# Side-chain preferences of a nanobody against a putative glutaredoxin

The target is putative glutaredoxin.1 from Actinomycetes. Its binding site combines helical surface with neighbouring strands and loops.

Target sequence: MQGTVTMYSTTWCGYCRRLKSQMDREGIAYNEINIEQDPESAAFVEKVNNGNQTVPTVLITPHGGGEDVVMTNPSLMQVRQALAG

Starting nanobody (VHH): EVQLVESGGGLVQPGGSLRLSCAASRFNLNDLNNYWVRQAPGKGLEWVSEISSRGGTTKYPDSVKGRFTISRDNAKNTLYLQMNSLRPEDTAVYYCAALALLTETPDQRIFRFYRGQGTLVTVSS

Modelled complex:
């Protein structure tokens, strides 16, 4: 079961780099949005993080009809579990 | 299972108006914060309105403030978005959404993000 992973990030984010490395090793594709360059995406991140621009924030959209999940600072396992639906 | 069904999208000229509706089943909209979000091609999600759980507070980003109005009819379990003075840049798929908090720790928030299939709004001459 597959889905779309969208990761909201910044270039300075250590946790973002670690999560990207983990996803790359596991062959998990993702779209990355740098919120410093996208004010509308920064506002979305703030909405789910009590007004903070907390990164990484990850939106998972399962293709198999599962419900979307938004997670801040997720583990790789949490990303994999959300993709499974 | 939770269901959200958007309707009311279509083609409209610049300066026109549309009213979107979102019917919810198997949960009460009033128990959660509700949102309209939109997605233009190649872009991430953009929130365009929020109404708080239990009502009372609405919020809008500057890009739509004064033009869009969110409302909720609790008796019909239906969310609305009135869109006035539409512009070509408002073209997008519009989704109604509700966020249900699953986990909150100092380091992490996880939400179930409910949304429907979306309804397309095209603003074009």
């Amino acid at each position: 079961m597959q889905g779309t992973v969208t990761m909201y990030s910044t270039t300075w984010c250590g946790y973002c780099r670690r999560l990207k490395s983990q996803m790359d090793r596991e062959g998990i594709a993702y779209n990355e949005i740098n919120i410093e360059q996208d004010p509308e995406s920064a506002a979305f991140v703030e909405k789910v993080n009590n007004g903070n621009q907390t990164v990484p924030t990850v939106l998972i959209t399962p293709h198999g009809g599962g419900e979307d999940v938004v997670m801040t600072n997720p583990s790789l396992m949490q990303v994999r579990q959300a993709l499974a639906g | 299972e939770v269901q959200l069904v958007e309707s009311g999208g279509g083609l409209v000229q610049p300066g026109g108006s549309l009213r979107l509706s979102c019917a919810a089943s198997r949960f009460n909209l009033n128990d959660l914060n509700n949102y309209w979000v939109r997605q233009a091609p190649g872009k991430g999600l953009e929130w365009v309105s929020e109404i708080s759980s239990r009502g009372g507070t609405t919020k809008y980003p500057d890009s739509v403030k004064g033009r869009f109005t969110i409302s909720r009819d609790n008796a019909k379990n239906t969310l609305y978005l009135q869109m006035n003075s539409l512009r070509p840049e408002d073209t997008a798929v519009y989704y109604c959404a509700a966020l249900a908090l699953l986990t909150e720790t100092p380091d992490q928030r996880i939400f179930r993000f409910y949304r429907g299939q979306g309804t397309l709004v095209t603003v074009s001459s």

All structures here are computer models, and all effects on binding are predicted from them rather than measured. Numbering is sequential along each chain and follows no antibody scheme.

Initially, the binder's CDR3 loop pairs like a strand with the backbone of target Asp68, Val70 and Thr72. Binder Tyr35, Leu45, Trp47 and Glu50 meet the target helix bearing Ala43, Phe44 and Lys47. Each variant introduces substitutions into the running best binder, initially the starting design, and is compared with it.

## 1. Position 59

The first variant changes lysine 59 to phenylalanine in CDR2, where the lysine grazes target Lys47. It ranks worse. The model cannot place this binder reliably, and so marginal a contact does not explain why.

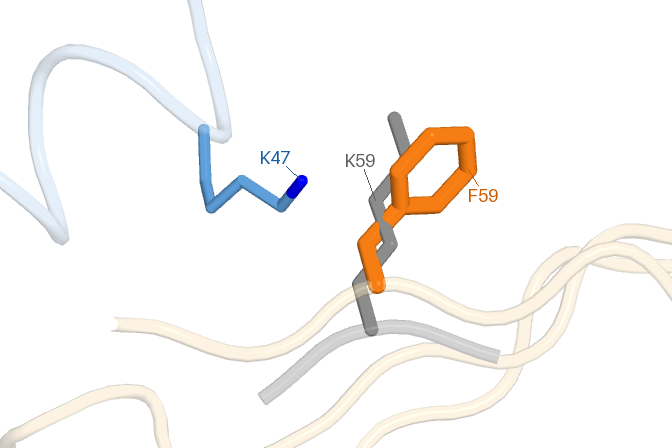
Lysine 59 to phenylalanine near target Lys47, with the old side chain gray, the new one orange and the target blue. These views use one predicted model apiece and draw its polar contacts as dashes; the discussion ignores those that don't recur across predictions.

## 2. Positions 99, 110 and 111

In CDR3, leucine 99 to glycine accompanies isoleucine 110 to leucine and phenylalanine 111 to leucine. Leu99 brushes target Val48, Ile110 rests on target Met71, and Phe111 covers target Val48 while pairing with the Val70 backbone. Computed binding goes down sharply. No dependable pose emerges; reshaping these hydrophobic side chains together may spoil the loop's fit.

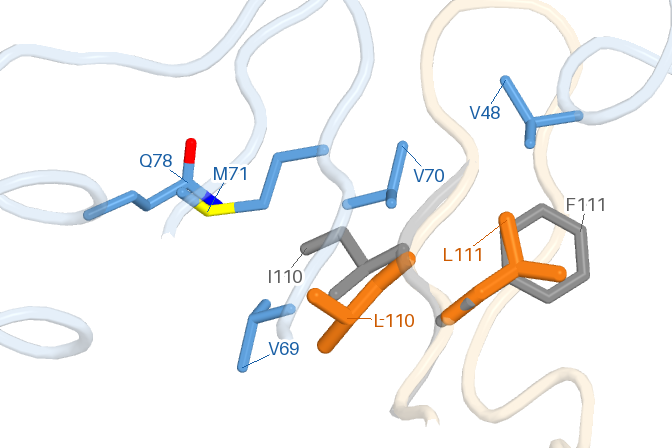
Phenylalanine 111 to leucine and isoleucine 110 to leucine, near target Val48, Val70 and Met71.

## 3. Positions 109, 110 and 112

This CDR3 variant combines arginine 109 to tyrosine, isoleucine 110 to histidine and arginine 112 to asparagine. Arg109 hydrogen-bonds to target Val48 and Thr72, Ile110 contacts target Met71, and Arg112 forms a salt bridge with target Glu67. The result ranks far worse. Its placement is uncertain, perhaps because it sacrifices both the Arg109 side-chain bond and the aliphatic packing of Ile110.

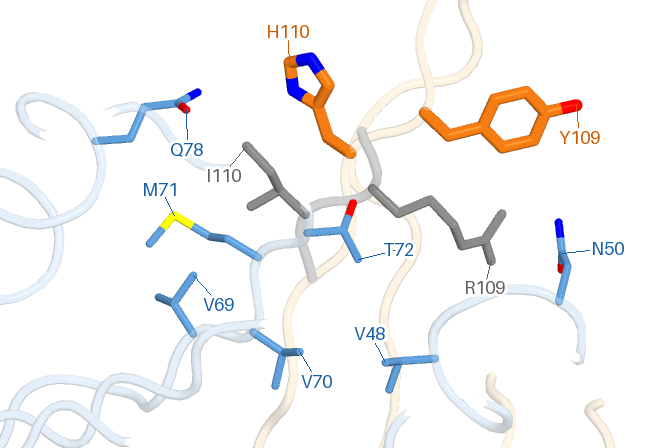
Arginine 109 to tyrosine and isoleucine 110 to histidine, overlaid on the earlier pose near target Val48, Met71 and Thr72.

## 4. Position 110

Changing isoleucine 110 to tyrosine alters only the CDR3 residue lying against target Met71. The substitution is computed to be highly unfavorable. No reliable complex results, suggesting that a large aromatic ring fits poorly here.

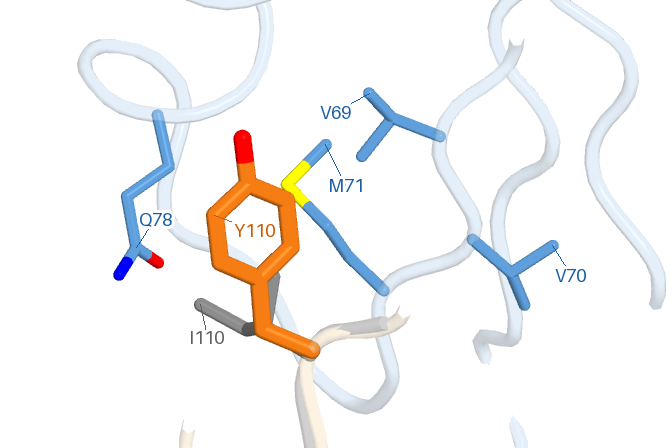
Isoleucine 110 to tyrosine among target Val69, Val70, Met71 and Gln78.

## 5. Positions 104 and 108

Glutamate 104 to aspartate is paired with glutamine 108 to methionine in CDR3. Glu104 skims target Asn50, while Gln108 hydrogen-bonds to target Gln78 and the backbone of Thr72 and Asn73. Computed binding goes down steeply, and the pose is unresolved. Methionine cannot reproduce the amide's hydrogen bonds, a plausible cause that this pair does not isolate.

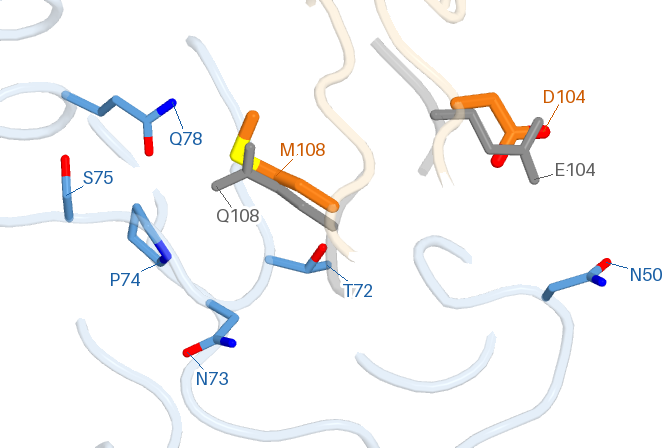
Glutamine 108 to methionine and glutamate 104 to aspartate, near target Asn50, Thr72, Asn73 and Gln78.

## 6. Positions 55 and 112

Glycine 55 to serine in CDR2 accompanies arginine 112 to isoleucine in CDR3. Gly55 has no persistent target contact, whereas Arg112 lies against target Glu67 in a salt bridge. The variant ranks better and becomes the running best.

Ile112 retains the packing against Glu67, Ser55 remains unengaged, and binder Arg115 loses its hydrogen bond to target Thr61. The salt bridge appears dispensable. A β-branched isoleucine may suit the strand conformation, although its contribution is not separated from the serine's.

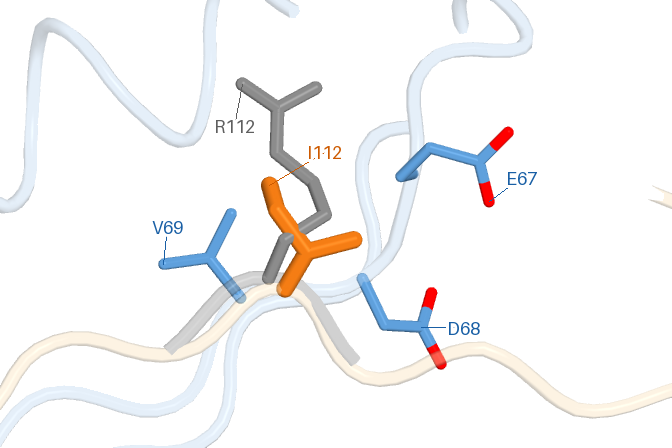
Arginine 112 to isoleucine beside target Glu67, Asp68 and Val69.

## 7. Positions 35 and 114

The substitutions are tyrosine 35 to histidine in CDR1 and tyrosine 114 to histidine in CDR3. Tyr35 now only grazes target Lys47, and Tyr114 leans on target Glu67. This pair ranks worse. Both histidines keep those contacts, and others appear, including a hydrogen bond from the binder's Leu45 backbone to target Tyr8, so the contacts leave the decline unexplained.

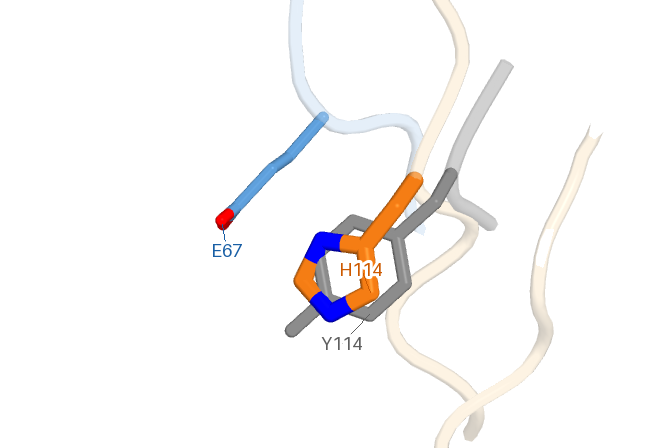
Tyrosine 114 to histidine next to target Glu67.

## 8. Positions 100, 103 and 111

CDR3 receives alanine 100 to aspartate, threonine 103 to tyrosine and phenylalanine 111 to histidine. Of the old residues only Phe111 steadily engages the target, at Val48 and Val70. The combination is computed to be strongly unfavorable and yields no trustworthy pose. A polar ring may be ill suited to these valines, though the other changes could also disturb the loop.

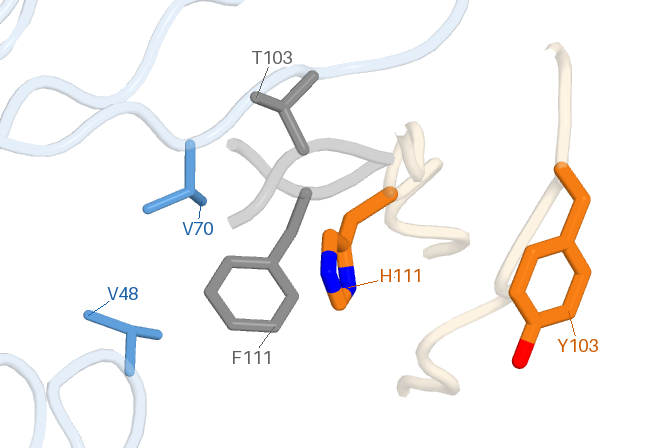
Phenylalanine 111 to histidine and threonine 103 to tyrosine, overlaid on the earlier pose with target Val48 and Val70.

## 9. Positions 103, 107 and 111

Threonine 103 to glutamate, aspartate 107 to tyrosine and phenylalanine 111 to valine come together in CDR3. Thr103 lacks a steady partner, Asp107 brushes target Thr72 and Asn73, and Phe111 covers target Val48 and Val70. Computed binding goes up, and all three are carried forward.

Glu103 remains unengaged, Tyr107 makes a backbone hydrogen bond to target Asn73, and Val111 keeps only the backbone pairing with target Val70. Binder Leu99 and Arg109 settle against target Val48 and Asn49 respectively, while binder Phe113 leaves Val70. The smaller valine may let neighbouring residues seat more closely.

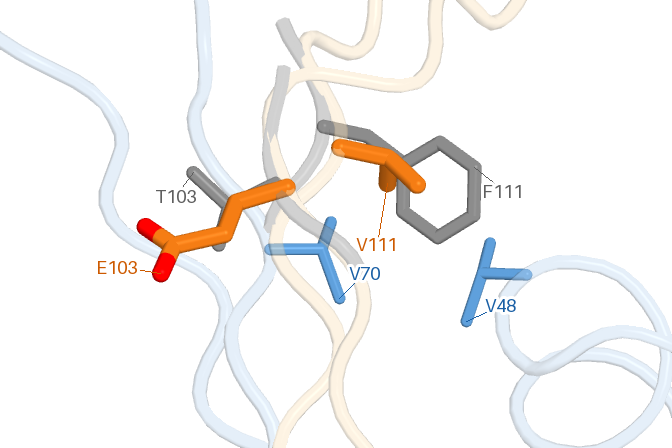
Phenylalanine 111 to valine and threonine 103 to glutamate, with target Val48 and Val70.

## 10. Positions 111 and 113

Valine 111 to histidine joins phenylalanine 113 to leucine. The old CDR3 residues pair with the target backbone at Val70 and Asp68 respectively, and Phe113 also packs against target Phe44 and Asp68. The variant ranks far worse. Backbone pairing survives and His111 reaches target Val48, but neither Leu113 nor binder Leu45 rests on Phe44. Uncovering that ring and placing a polar group against valine may both contribute.

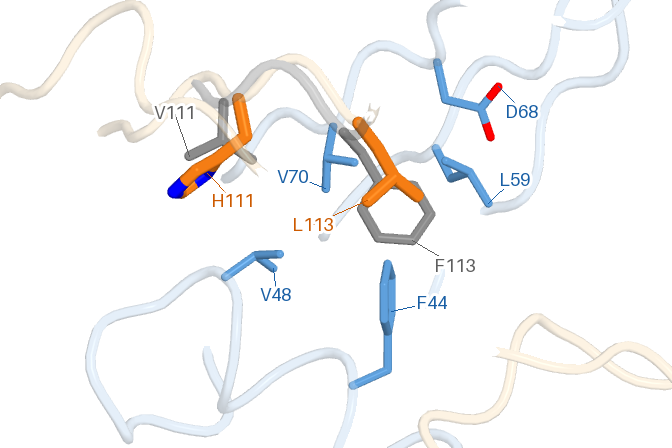
Phenylalanine 113 to leucine and valine 111 to histidine, near target Phe44, Val48, Asp68 and Val70.

## 11. Positions 111, 112 and 113

This variant changes valine 111 to phenylalanine, isoleucine 112 to arginine and phenylalanine 113 to glutamate. The old segment runs along target Val70, Glu67 and Asp68, with Phe113 reaching target Phe44. Computed binding goes down markedly, with no convincing pose. Glutamate probably suits neither the hydrophobic Phe44 nor the acidic Asp68, although the two reversions may add to the cost.

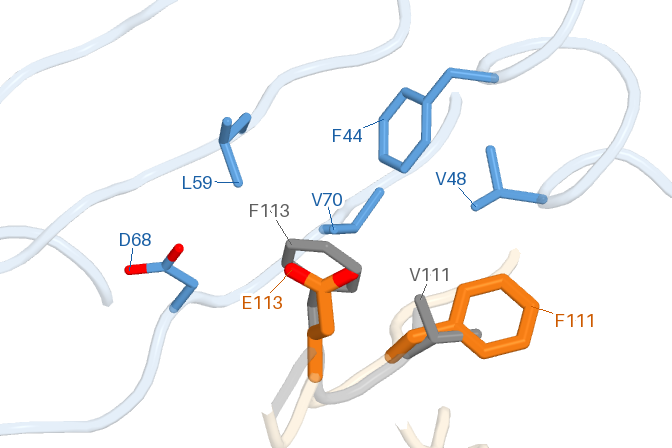
Valine 111 to phenylalanine and phenylalanine 113 to glutamate, near target Phe44, Val48, Asp68 and Val70.

## 12. Position 111

Valine 111 to phenylalanine is now made alone, at the residue paired with the backbone of target Val70. It ranks worse. The ring regains target Val48 and Val70, and binder Phe113 returns to Val70, but binder Leu99 and Arg109 lose their packing against target Val48 and Asn49. This isolates a preference for valine and suggests that bulk here compromises the surrounding fit.

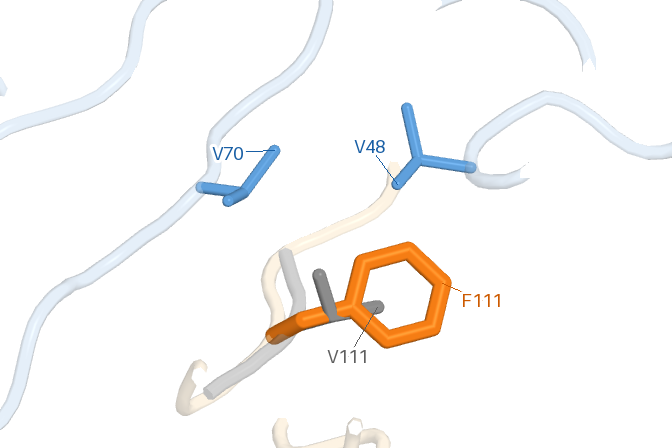
Valine 111 to phenylalanine beside target Val48 and Val70.

## 13. Position 35

In CDR1, tyrosine 35 to glutamate replaces a residue in light contact with target Lys47. The change is computed to be very unfavorable, leaving the binder without a reliable placement. Binder Glu50 already pairs with that lysine, so another acid may bring more repulsion and desolvation cost than attraction.

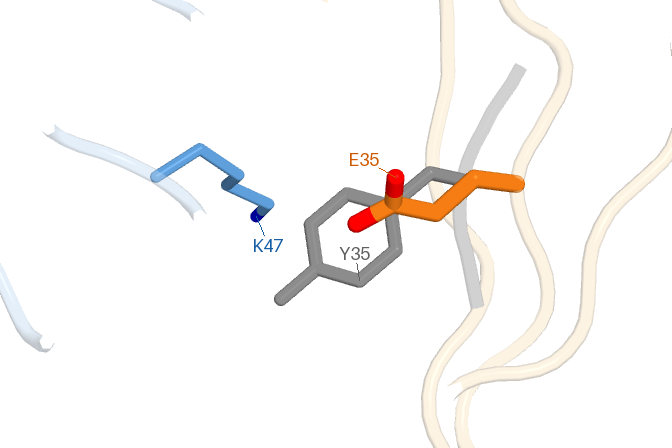
Tyrosine 35 to glutamate near target Lys47.

## 14. Positions 113 and 114

Phenylalanine 113 to valine is combined with tyrosine 114 to tryptophan. Phe113 contacts target Phe44 and Asp68, and Tyr114 contacts target Glu67. The pair ranks far worse. Trp114 adds a hydrogen bond to Glu67, and binder Arg115 pairs with the backbone of target Gly66. However, Val113 keeps only its backbone bond and binder Leu45 also leaves Phe44, so lost hydrophobic packing probably outweighs the gains.

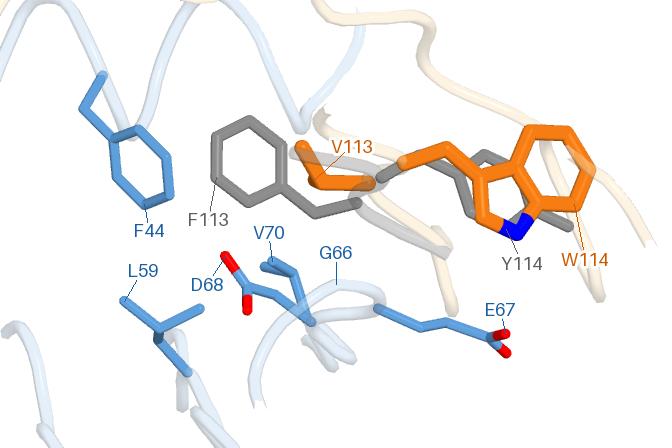
Phenylalanine 113 to valine and tyrosine 114 to tryptophan, near target Phe44, Gly66, Glu67 and Asp68.

## 15. Position 113

Phenylalanine 113 to methionine replaces the same ring against target Phe44 and Asp68. Computed binding goes up, making this the running best. Met113 preserves both contacts and the backbone pairing, while binder Arg115 gains a backbone bond to target Gly66. A long, flexible side chain may reach Phe44 where leucine and valine cannot, while accommodating the strand more easily than a ring.

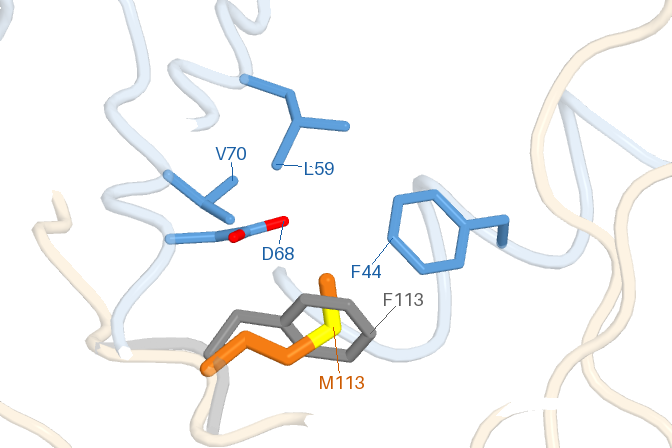
Phenylalanine 113 to methionine among target Phe44, Leu59, Asp68 and Val70.

## 16. Positions 108, 112 and 113

Glutamine 108 to asparagine accompanies isoleucine 112 to arginine and methionine 113 to phenylalanine. Gln108 bonds to target Thr72, Asn73 and Gln78, Ile112 touches target Glu67, and Met113 meets target Phe44 and Asp68. This combination ranks far worse.

Asn108 retains only the Gln78 bond, presumably being too short for the others. Arg112 restores its salt bridge and Phe113 keeps the packing, but binder Arg109 loses part of its bonding to Thr72, and binder Arg115 releases target Gly66.

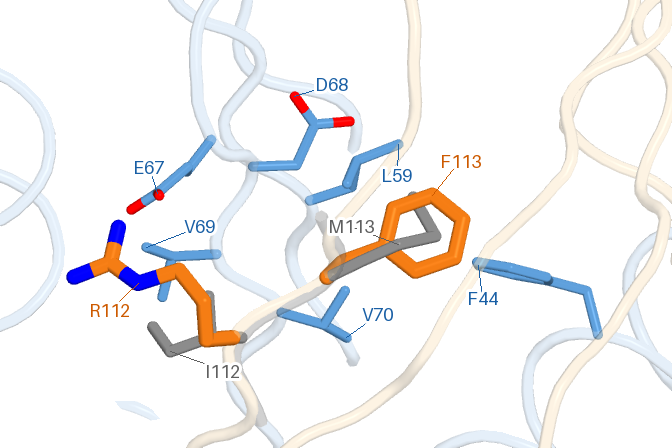
Methionine 113 to phenylalanine and isoleucine 112 to arginine, near target Phe44, Glu67 and Asp68.

## 17. Positions 111, 112 and 113

Valine 111 to phenylalanine, isoleucine 112 to arginine and methionine 113 to phenylalanine restore the starting sequence in the segment contacting target Val70, Glu67, Asp68 and Phe44. Computed binding goes down substantially. The salt bridge returns and Phe111 meets target Val48, but Phe113 trades Phe44 for Val70. Binder Leu99 loses Val48 and binder Arg115 loses target Gly66, suggesting that the bulkier segment seats less well.

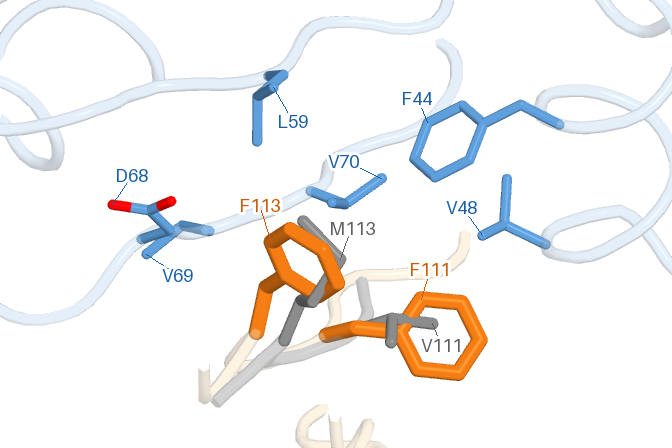
Methionine 113 to phenylalanine and valine 111 to phenylalanine, near target Phe44, Val48, Asp68 and Val70.

## 18. Positions 109 and 114

Arginine 109 to glycine is paired with tyrosine 114 to arginine. Arg109 bonds to target Val48 and Thr72 and lies against Asn49; Tyr114 rests on target Glu67. The result is computed to be strongly unfavorable.

Arg114 gains a salt bridge to Glu67, but Gly109 keeps only backbone pairing with Thr72. Binder Leu99, Gln108 and Ile110 lose contacts with target Val48, Thr72 and Met71 respectively, suggesting that Arg109 helps organize the loop.

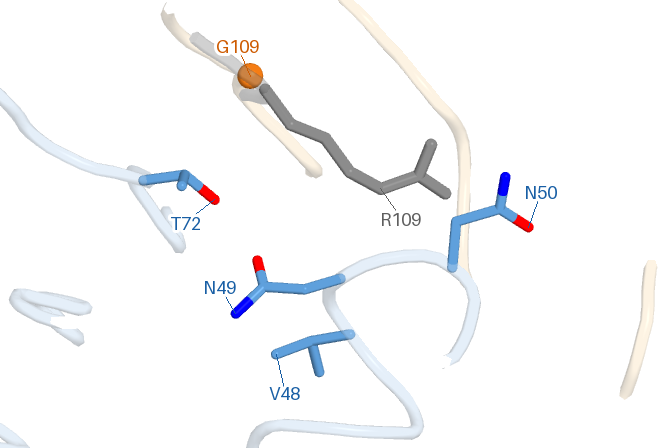
Arginine 109 to glycine among target Val48, Asn49, Asn50 and Thr72.

## 19. Position 111

Valine 111 to methionine lengthens the residue paired with the backbone of target Val70. The variant ranks worse. Met111 keeps that pairing and adds packing against target Val48 and Val70, so contacts alone do not explain the outcome. Valine's compact shape and strand preference may matter more.

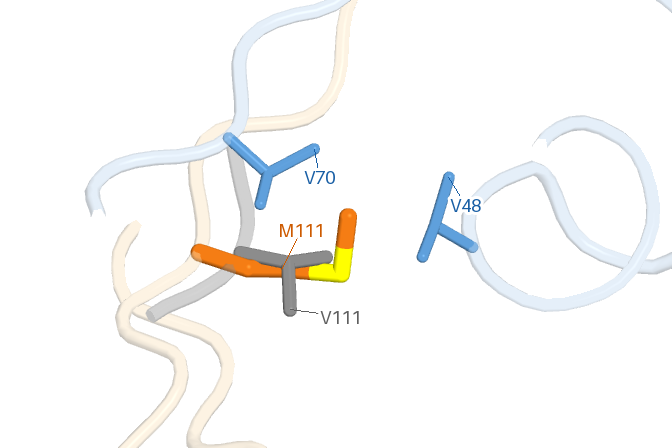
Valine 111 to methionine beside target Val48 and Val70.

## The resulting design and the target's preferences

The overall best is variant 15, which ranks far better than the start and has a confidently predicted interface. It carries Ser55, Glu103, Tyr107, Val111, Ile112 and Met113.

Final sequence: EVQLVESGGGLVQPGGSLRLSCAASRFNLNDLNNYWVRQAPGKGLEWVSEISSRSGTTKYPDSVKGRFTISRDNAKNTLYLQMNSLRPEDTAVYYCAALALLEETPYQRIVIMYRGQGTLVTVSS

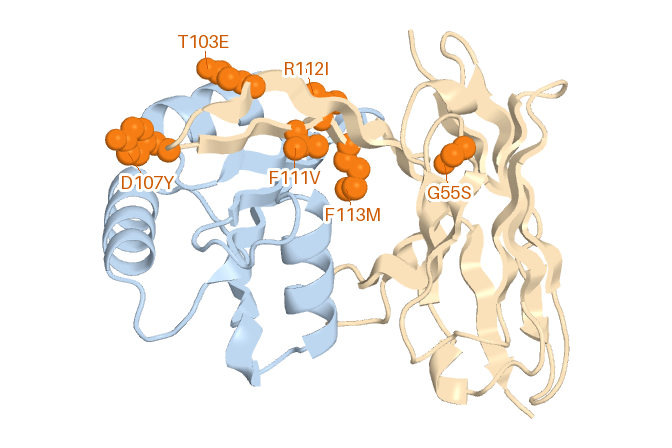
The final complex, with the target pale blue, the binder pale orange and side chains that differ from the start as orange spheres.

The predictions favor a CDR3 strand whose residues 109, 111, 113 and 115 pair with the backbone of target Thr72, Val70, Asp68 and Gly66. Its preferred side chains are long hydrogen-bond donors at Gln108 and Arg109, isoleucine at 110 against target Met71, compact valine at 111, and flexible methionine at 113 reaching target Phe44. Ile112 and Tyr114 suit target Glu67 without a salt bridge, though neither was changed alone. On the target helix, the favored design keeps binder Leu45 against Phe44, and binder Tyr35, Trp47 and Glu50 around Lys47.

The predictions disfavor glutamate at binder position 35, phenylalanine at 59, tyrosine at 110 and larger residues at 111. Combined substitutions also argue against shortening 108 or 109, and against short or acidic residues at 113. An added contact appears to be worth little if it disturbs the fit of the strand.